# Substitutions in a minibinder against ribonuclease VapC

The starting design is an 82-residue minibinder that lays a helix across its target, ribonuclease VapC from an unclassified Chloroflexota bacterium, and runs its N-terminal loop beside a target strand. All structures and changes in binding described here are predictions, not measurements.

Target sequence: MTSYFLDTSALVKHYRSEAGSKRVDAIFADAQSKIIISGLAIVEIASAFQRLKNQGDIDDAVLNHALDRFTADATGRLAVVSVDDESLHTARGLVLKHNLRTLDALQLTSAVKSKAQSPVFVAADDNLLAAAKAEGLVTLNPLEQSPTPPEAAPDSPPQ

Starting binder: DEENYISFDEDYLKKPEKILDNDDGDDEEYEFELINAFIFLVLFILYYERKGNKEQAEKFKKLFKKLEKHPAFQRLMEEIFS

A model of the two together, with the target as the first chain:
């Protein structure tokens, strides 16, 4: 069983088709995956869907369908980490240590609180991924299709 | 730890109301508890709407309207999501 912590930037890719969705969808499709999110993601996703509707990018039917799918996951499949008073102290430390934005630090805080599960930290933000690595988490960027073969493929000379 | 995860047992279901009734509105810890109350209420409303339990969903919607009007909560939402 592999545990994943999905930052909101990664989580939204399951509910709206965009770059990186294929990778995130694969995580959800694996019934043996444990999927962890911060409670803040519930707020952030609701805000994102409402903004898309307000902009005219989706209609009510698309919005309601996406929210219904997320609701089913948030009330069953997803493990949702609470944001408690310890989270503020941890997040402040992470802001100072890694020069993170407040929301990014709170996301990382939730992942650190789940560290006993050894989650792979999934996010589409390079600065946040670097901070997660520094905190001892394995990371995954869903925007990367696959690693470029290492330059240690010596029979491929530059031309 | 499993205790970091939100659940739907009776102790958790009471947390939003206890937070809103707590008049210890001095510090960052209370303001952070208001964020928790928001998260709990959104999740509980969604849960009971999906189960078709209109009575419970309306209970939490009333608490949510009370939270939306809380001045400290309004300041936090502007700071975090502006």
């Amino acid at each position: 069983m592999t545990s994943y912590f999905l930052d909101t930037s990664a989580l939204v890719k399951h509910y709206r088709s965009e770059a990186g969705s294929k990778r995130v969808d694969a995580i959800f499709a694996d019934a043996q995956s444990k999927i962890i999110i911060s409670g803040l993601a519930i707020v952030e996703i609701a805000s994102a869907f409402q903004r898309l509707k307000n902009q005219g990018d989706i209609d009510d039917a698309v919005l309601n369908h996406a929210l219904d799918r997320f609701t089913a996951d948030a009330t069953g499949r997803l493990a949702v980490v609470s944001v408690d008073d310890e989270s503020l102290h941890t997040a402040r430390g992470l802001v100072l240590k890694h020069n993170l934005r407040t929301l990014d630090a709170l996301q990382l805080t939730s992942a650190v609180k789940s560290k006993a599960q050894s989650p792979v930290f999934v996010a589409a933000d390079d600065n946040l991924l670097a901070a997660a690595k520094a905190e001892g988490l394995v990371t995954l960027n869903p925007l990367e299709q696959s690693p470029t073969p290492p330059e240690a493929a010596p029979d491929s000379p530059p031309q | 730890d499993e205790e970091n995860y939100i659940s739907f047992d009776e102790d958790y279901l009471k947390k939003p109301e206890k937070i809103l009734d707590n008049d210890d509105g001095d510090d960052e810890e209370y303001e952070f508890e208001l964020i928790n109350a928001f998260i709990f209420l959104v999740l509980f409303i969604l849960y009971y709407e999906r189960k078709g339990n209109k009575e419970q969903a309306e209970k939490f919607k009333k608490l949510f309207k009370k939270l939306e009007k809380h001045p400290a909560f309004q300041r936090l939402m502007e700071e975090i999501f502006s």

In the binder's loop, N4 and I6 form backbone hydrogen bonds with target S82 and V80, respectively, while F8 rests against target T75. The binder's second helix supplies most of the packing. Its F32 lies among target V83, L88 and their neighbours, and its N36 hydrogen-bonds to the backbone of target V83. Binder F38, I39, V42 and L43 cover a nonpolar patch around target L40, I42 and V43. Further along, binder L46, Y47 and R50 meet the target helix bearing T71 and T75. At the C-terminus, binder I80 and F81 touch target L103.

## N4→K, I6→V, F38→M and Y47→E

The mutant combining N4→K, I6→V, F38→M and Y47→E ranks worse than the start. Originally, binder N4 and I6 hold the loop against target S82, K113 and V80, while the two aromatic rings cover target V43 and T75. The mutant removes both rings and adds two charges. It cannot be placed reliably on the target, and no single substitution can be blamed.

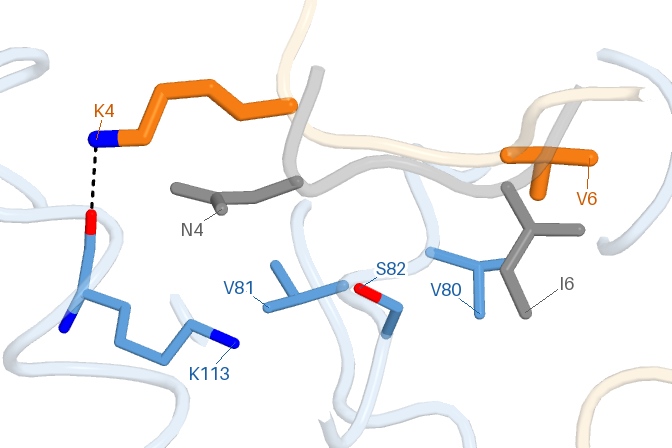
Binder N4→K and I6→V beside target V80, V81, S82 and K113, with old side chains gray, new ones orange and target residues blue. These views use one predicted model apiece and draw its polar contacts as dashes; the text counts only contacts that most of the models share.

## R50→E

R50→E is predicted to be harmful. Binder R50 lies against target T71 and A72, with the acidic D68 nearby on the same helix. Repulsion from that aspartate is a plausible cause, although the glutamate's position is uncertain.

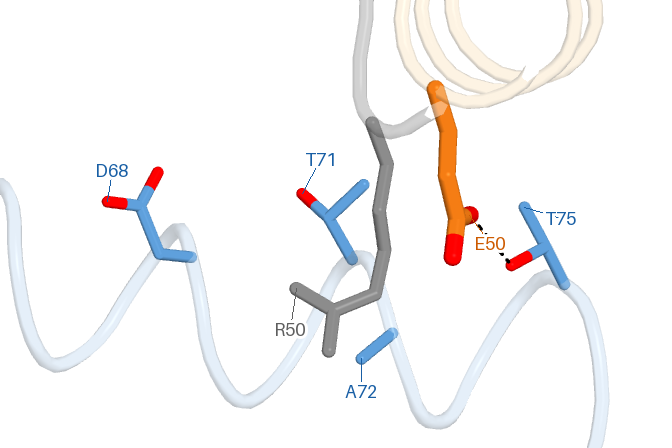
Binder R50→E with target D68, T71, A72 and T75.

## Y47→Q

With Y47→Q, the design scores below the start. The binder's tyrosine rests on target T75, and glutamine offers less nonpolar surface to a threonine methyl group. Poorer packing may be responsible, but there is no dependable model of the mutant complex.

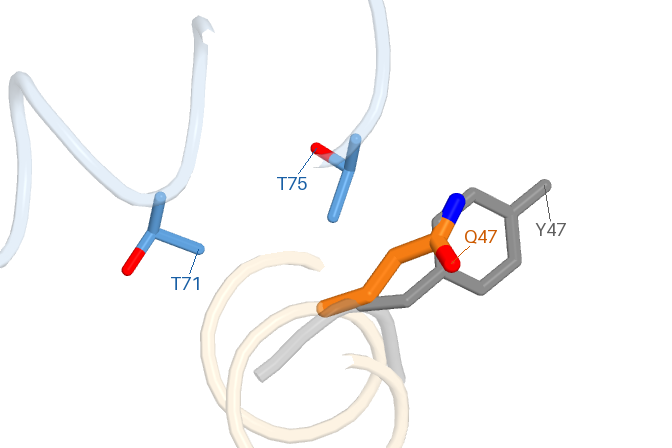
Binder Y47→Q laid onto the earlier design's pose, near target T71 and T75.

## F8→W, E29→Q, F38→Y and L43→Y

Together, F8→W, E29→Q, F38→Y and L43→Y are inferior by the score. Neutralizing binder E29 should ease its repulsion from target D85. The other substitutions, however, add bulk and polar groups where the binder meets target T75, V43, I42 and A74. Crowding could outweigh the relief, though the mutant's arrangement remains unresolved.

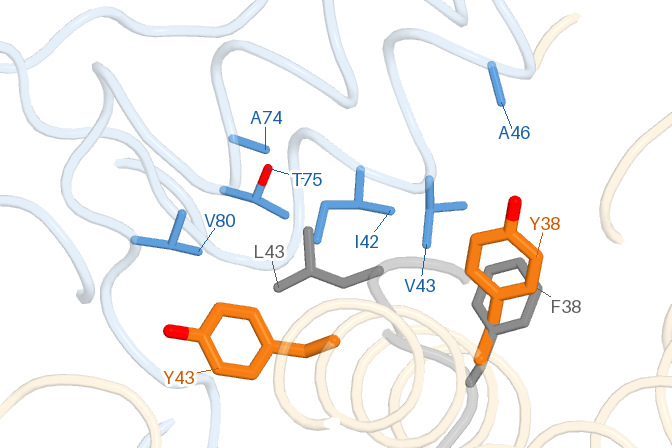
Binder L43→Y and F38→Y with target I42, V43, A46, A74, T75 and V80.

## N4→T, F38→V, I39→Y and V42→I

The combination N4→T, F38→V, I39→Y and V42→I ranks worse than the start. Binder F38, I39 and V42 originally fit against target G39, L40, I42, V43 and V83. Shrinking one side chain while enlarging two may spoil that fit, and the loop substitution may disturb hydrogen bonding. No trustworthy pose emerges to distinguish these possibilities.

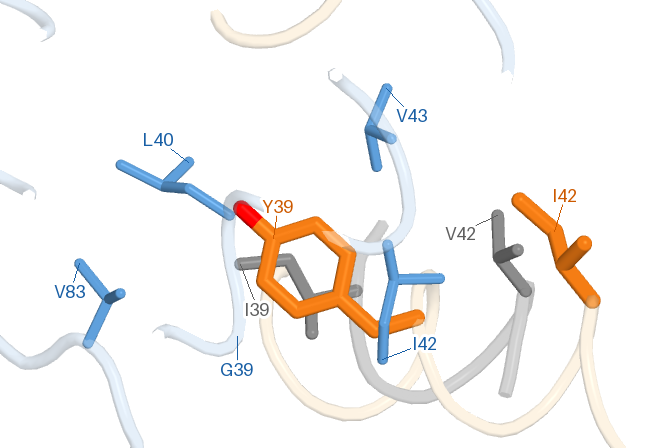
Binder I39→Y and V42→I with target G39, L40, I42, V43 and V83.

## F8→S

F8→S scores below the start. The binder's phenylalanine reaches from the loop to target T75, a contact that small, polar serine is unlikely to reproduce. The ring may also steady the loop itself, although the mutant's placement is too uncertain to tell.

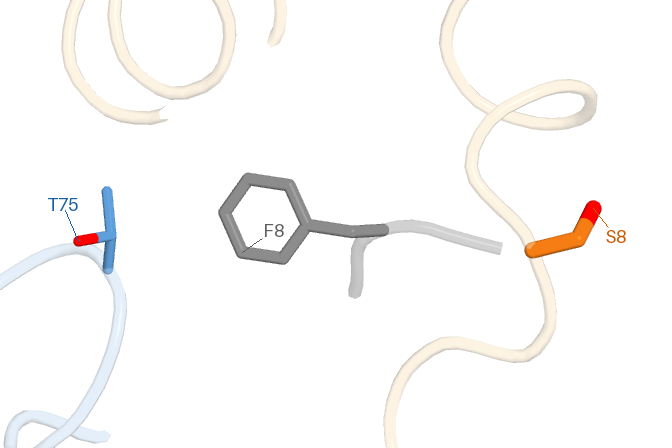
Binder F8→S laid onto the earlier design's pose, near target T75.

## Y47→I

Y47→I ranks far better and becomes the current lead. Where the binder's tyrosine touches target T75, isoleucine packs against both T71 and T75. Given the result with glutamine, the likely preference is for a compact, nonpolar side chain that can nestle against the two threonines.

Contacts also shift elsewhere. Binder F8 gains target A74, and binder E31 gains packing with target L88 and a salt bridge to target R92. Binder E28 and F32 leave target L88, and binder E29 draws away from target D85. Some of the benefit may come from this wider resettling.

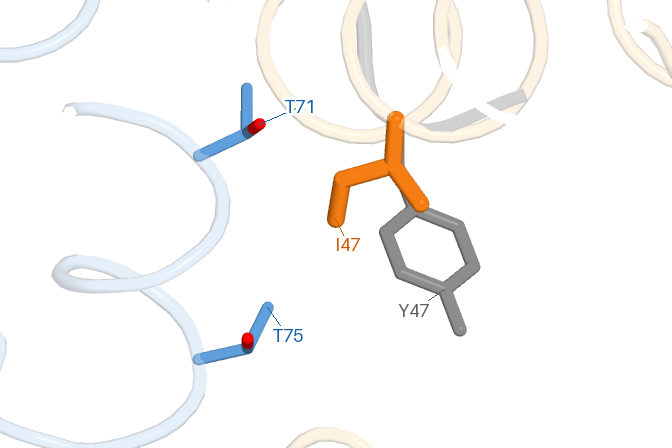
Binder Y47→I with target T71 and T75, the old binder laid onto the new pose.

## E31→F

Added to the current lead, E31→F is predicted to be harmful. Binder E31 leans on target L88 and pairs with target R92, whereas phenylalanine only grazes them. The ring apparently gives up a polar interaction without earning useful packing. Binder I80 also loses its backbone hydrogen bond with target L103.

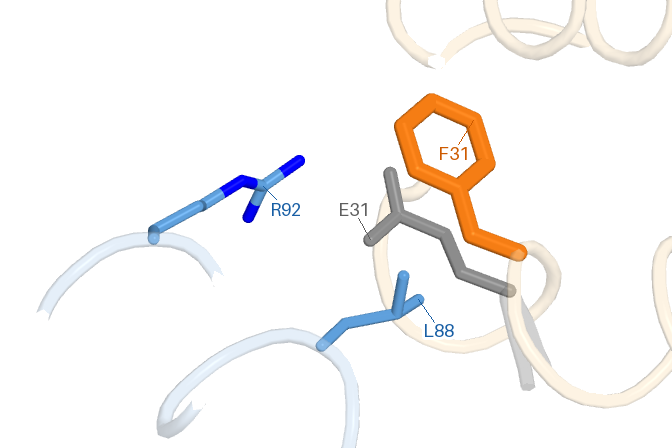
Binder E31→F with target L88 and R92.

## I6→V, F8→Y, E31→Q and F32→A

The mutant carrying I6→V, F8→Y, E31→Q and F32→A is superior by the score, and all four join Y47→I in the current lead. Binder V6 preserves the backbone bond to target V80 and the packing against target V80 and S82. Binder Y8 gives up the contacts with target A74 and T75, merely brushing target I42 and V80. Binder Q31 replaces the salt bridge to target R92 with a hydrogen bond, keeping a polar link that phenylalanine cannot supply. Binder A32 retains target D84 but releases target V83 and D85.

Elsewhere, binder N4 gains packing and a hydrogen bond with target K113, binder I39 reaches target I42, and binder N36 loses its packing against target V83. The improvement belongs to the set, since no substitution is tested alone.

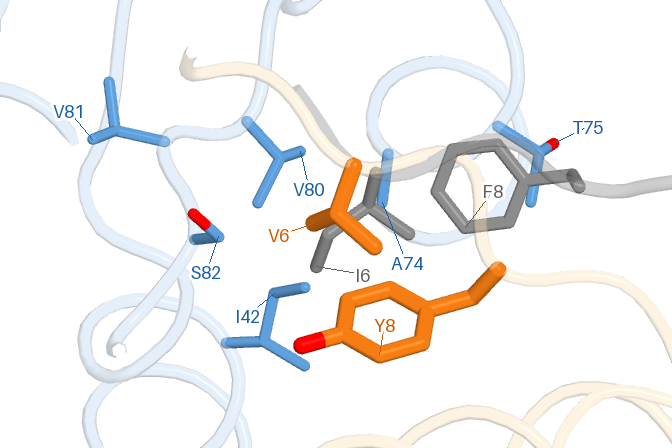
Binder I6→V and F8→Y with target I42, A74, T75, V80, V81 and S82.

## N36→W

N36→W scores far below the current lead. The small amide of binder N36 hydrogen-bonds to the backbone of target V83, which requires a close approach. Tryptophan probably cannot fit that space or match that geometry, and the mutant finds no convincing seat on the target.

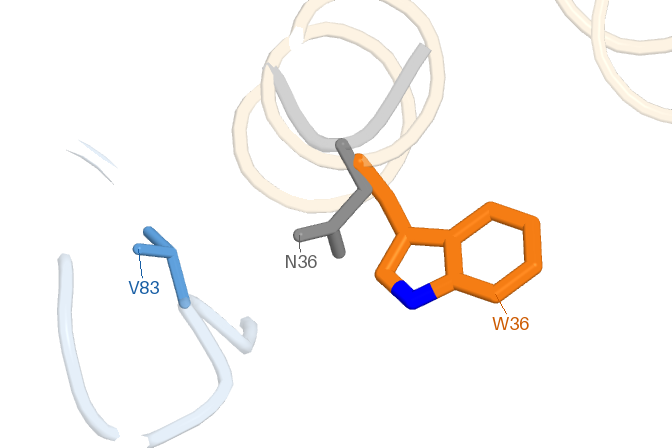
Binder N36→W laid onto the earlier design's pose, near target V83.

## E29→K

E29→K is predicted to be harmless, ranking about level with the current lead, and is not retained. A positive charge might seem attractive near target D85, but both glutamate and lysine scarcely reach it. Binder R50 gains packing against target D68 without evident benefit.

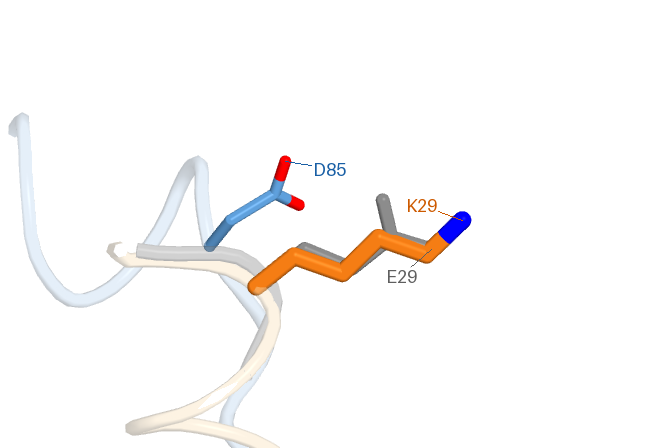
Binder E29→K with target D85.

## A72→S

Binder A72→S leaves the ranking essentially unchanged and is not carried forward. Neither side chain, in the binder's fourth helix, makes lasting contact with the target, which probably explains the tolerance. Binder R50 loses its packing against target L67 at no apparent cost.

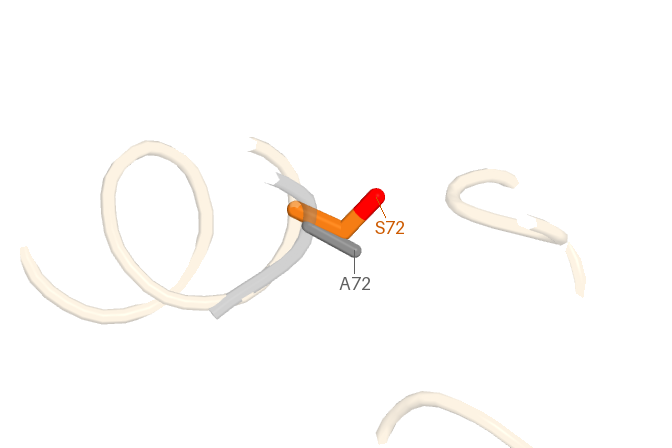
Binder A72→S, with no target residue near enough to draw.

## R50→Y

R50→Y ranks worse. In the current lead, binder R50 hydrogen-bonds to target N64, lies along target N64 and L67, and forms a salt bridge with target D68. Tyrosine touches target N64 and D68 but makes neither polar interaction. Together with the glutamate mutant, this suggests that the site favors a long, positively charged hydrogen-bond donor.

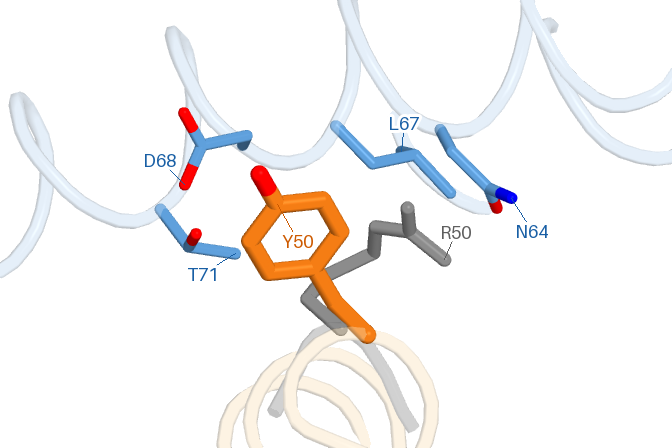
Binder R50→Y with target N64, L67, D68 and T71.

## V6→A, E28→Q, R50→W and E79→G

Combining V6→A, E28→Q, R50→W and E79→G is predicted to be very harmful. The substitutions remove the charges that pair binder E28 and E79 with target R92, and binder R50 with target D68. They also trim the loop side chain resting on target V80 and S82. These losses may add up, but their shares are unknown and the complex cannot be modelled with confidence.

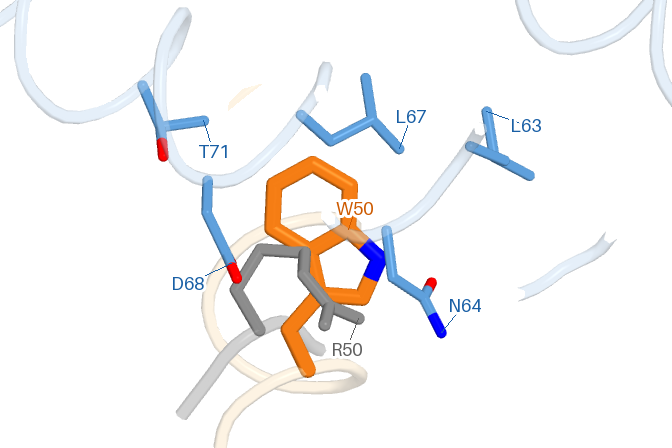
Binder R50→W laid onto the earlier design's pose, near target L63, N64, L67, D68 and T71.

## E28→K

E28→K is far inferior by the score. Both side chains lie against target D85 and H89, but the glutamate's salt bridge to target R92 gives way to two positive charges close together. That repulsion is the likely cause. Distant contacts change too: binder N4 and I80 lose backbone hydrogen bonds to target S82 and L103, respectively, and binder R50 shifts its packing from target N64 to D68.

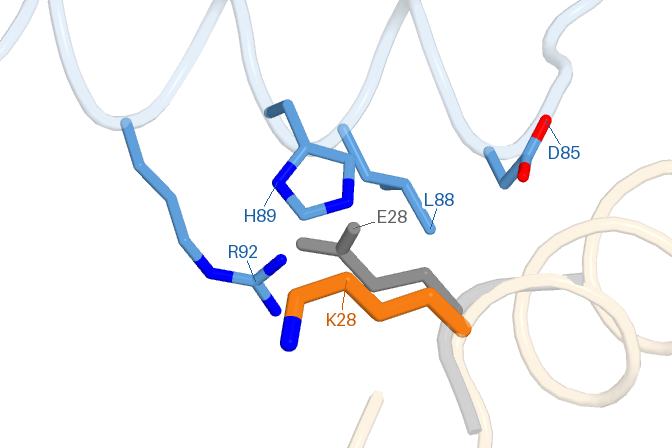
Binder E28→K with target D85, L88, H89 and R92.

## E79→H

The E79→H mutant scores below the current lead. The binder's backbone still hydrogen-bonds to target T102, but the salt bridge to target R92 disappears, as does the backbone bond between binder I80 and target L103. The acidic side chain may therefore help hold the C-terminus in place.

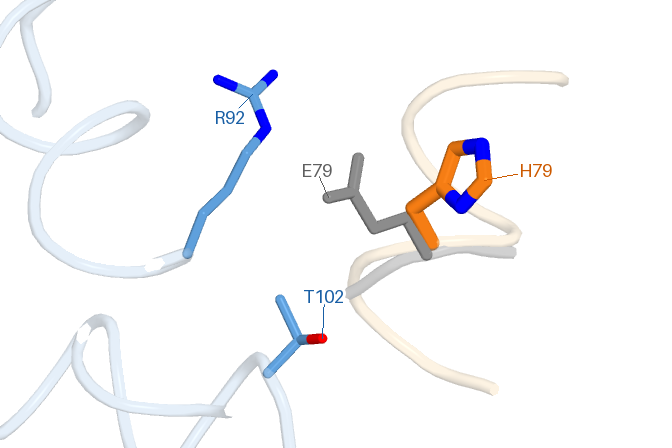
Binder E79→H with target R92 and T102.

## V6→Y, I39→F, V42→I and R50→L

With V6→Y, I39→F, V42→I and R50→L, the design ranks far worse. In the current lead, binder V6 fits against target V80 and S82, binder I39 against target G39, L40 and I42, and binder V42 against target V43. Enlarging all three may crowd the interface, while leucine cannot reproduce arginine's bonds to target N64 and D68. Without a reliable pose, both explanations remain tentative.

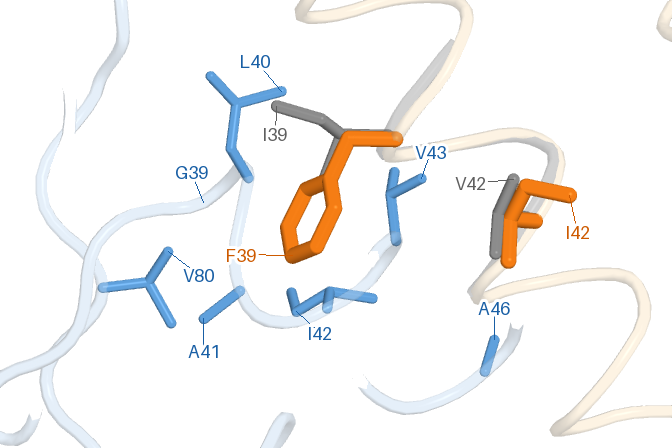
Binder I39→F and V42→I laid onto the earlier design's pose, near target G39, L40, I42 and V43.

## The final design and what the target favors

The best design carries I6→V, F8→Y, E31→Q, F32→A and Y47→I. It ranks far better than the start, and its interface is predicted with confidence.

Final binder: DEENYVSYDEDYLKKPEKILDNDDGDDEEYQAELINAFIFLVLFILIYERKGNKEQAEKFKKLFKKLEKHPAFQRLMEEIFS

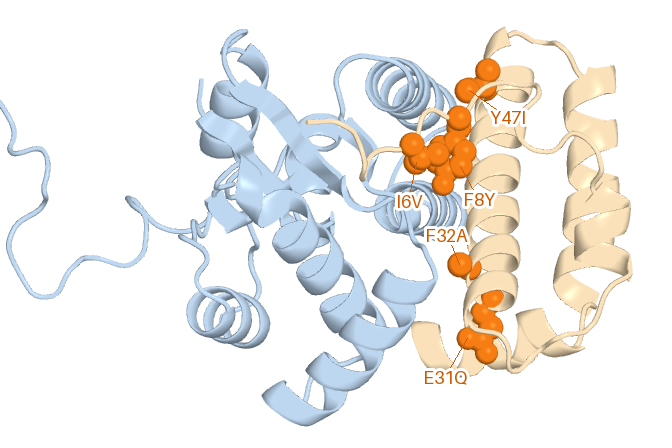
The final complex, with the target pale blue, the binder pale orange and side chains that differ from the start as orange spheres.

The predictions favor a closely fitted nonpolar centre. Binder I35, F38, I39, V42 and L43 cover the patch around target L40, I42 and V43, while binder L46 and I47 meet target T71. At binder position 47, compact, branched isoleucine is preferred to tyrosine or glutamine.

Around this centre, the models favor hydrogen bonds to the target backbone: binder N4 and V6 with target S82 and V80, the small amide of binder N36 with target V83, and binder I80 with target L103. They also favor complementary polar groups at the edges. Target R92 is best served by acidic residues at binder positions 28 and 79 and a hydrogen-bond acceptor at 31, and target N64 and D68 by arginine at binder position 50.

The predictions discourage reversing or removing these paired charges, placing a large ring at binder position 31 or 36, and shrinking binder position 8 to serine. Extra bulk over the central patch also looks unfavorable, although that evidence comes only from combined substitutions.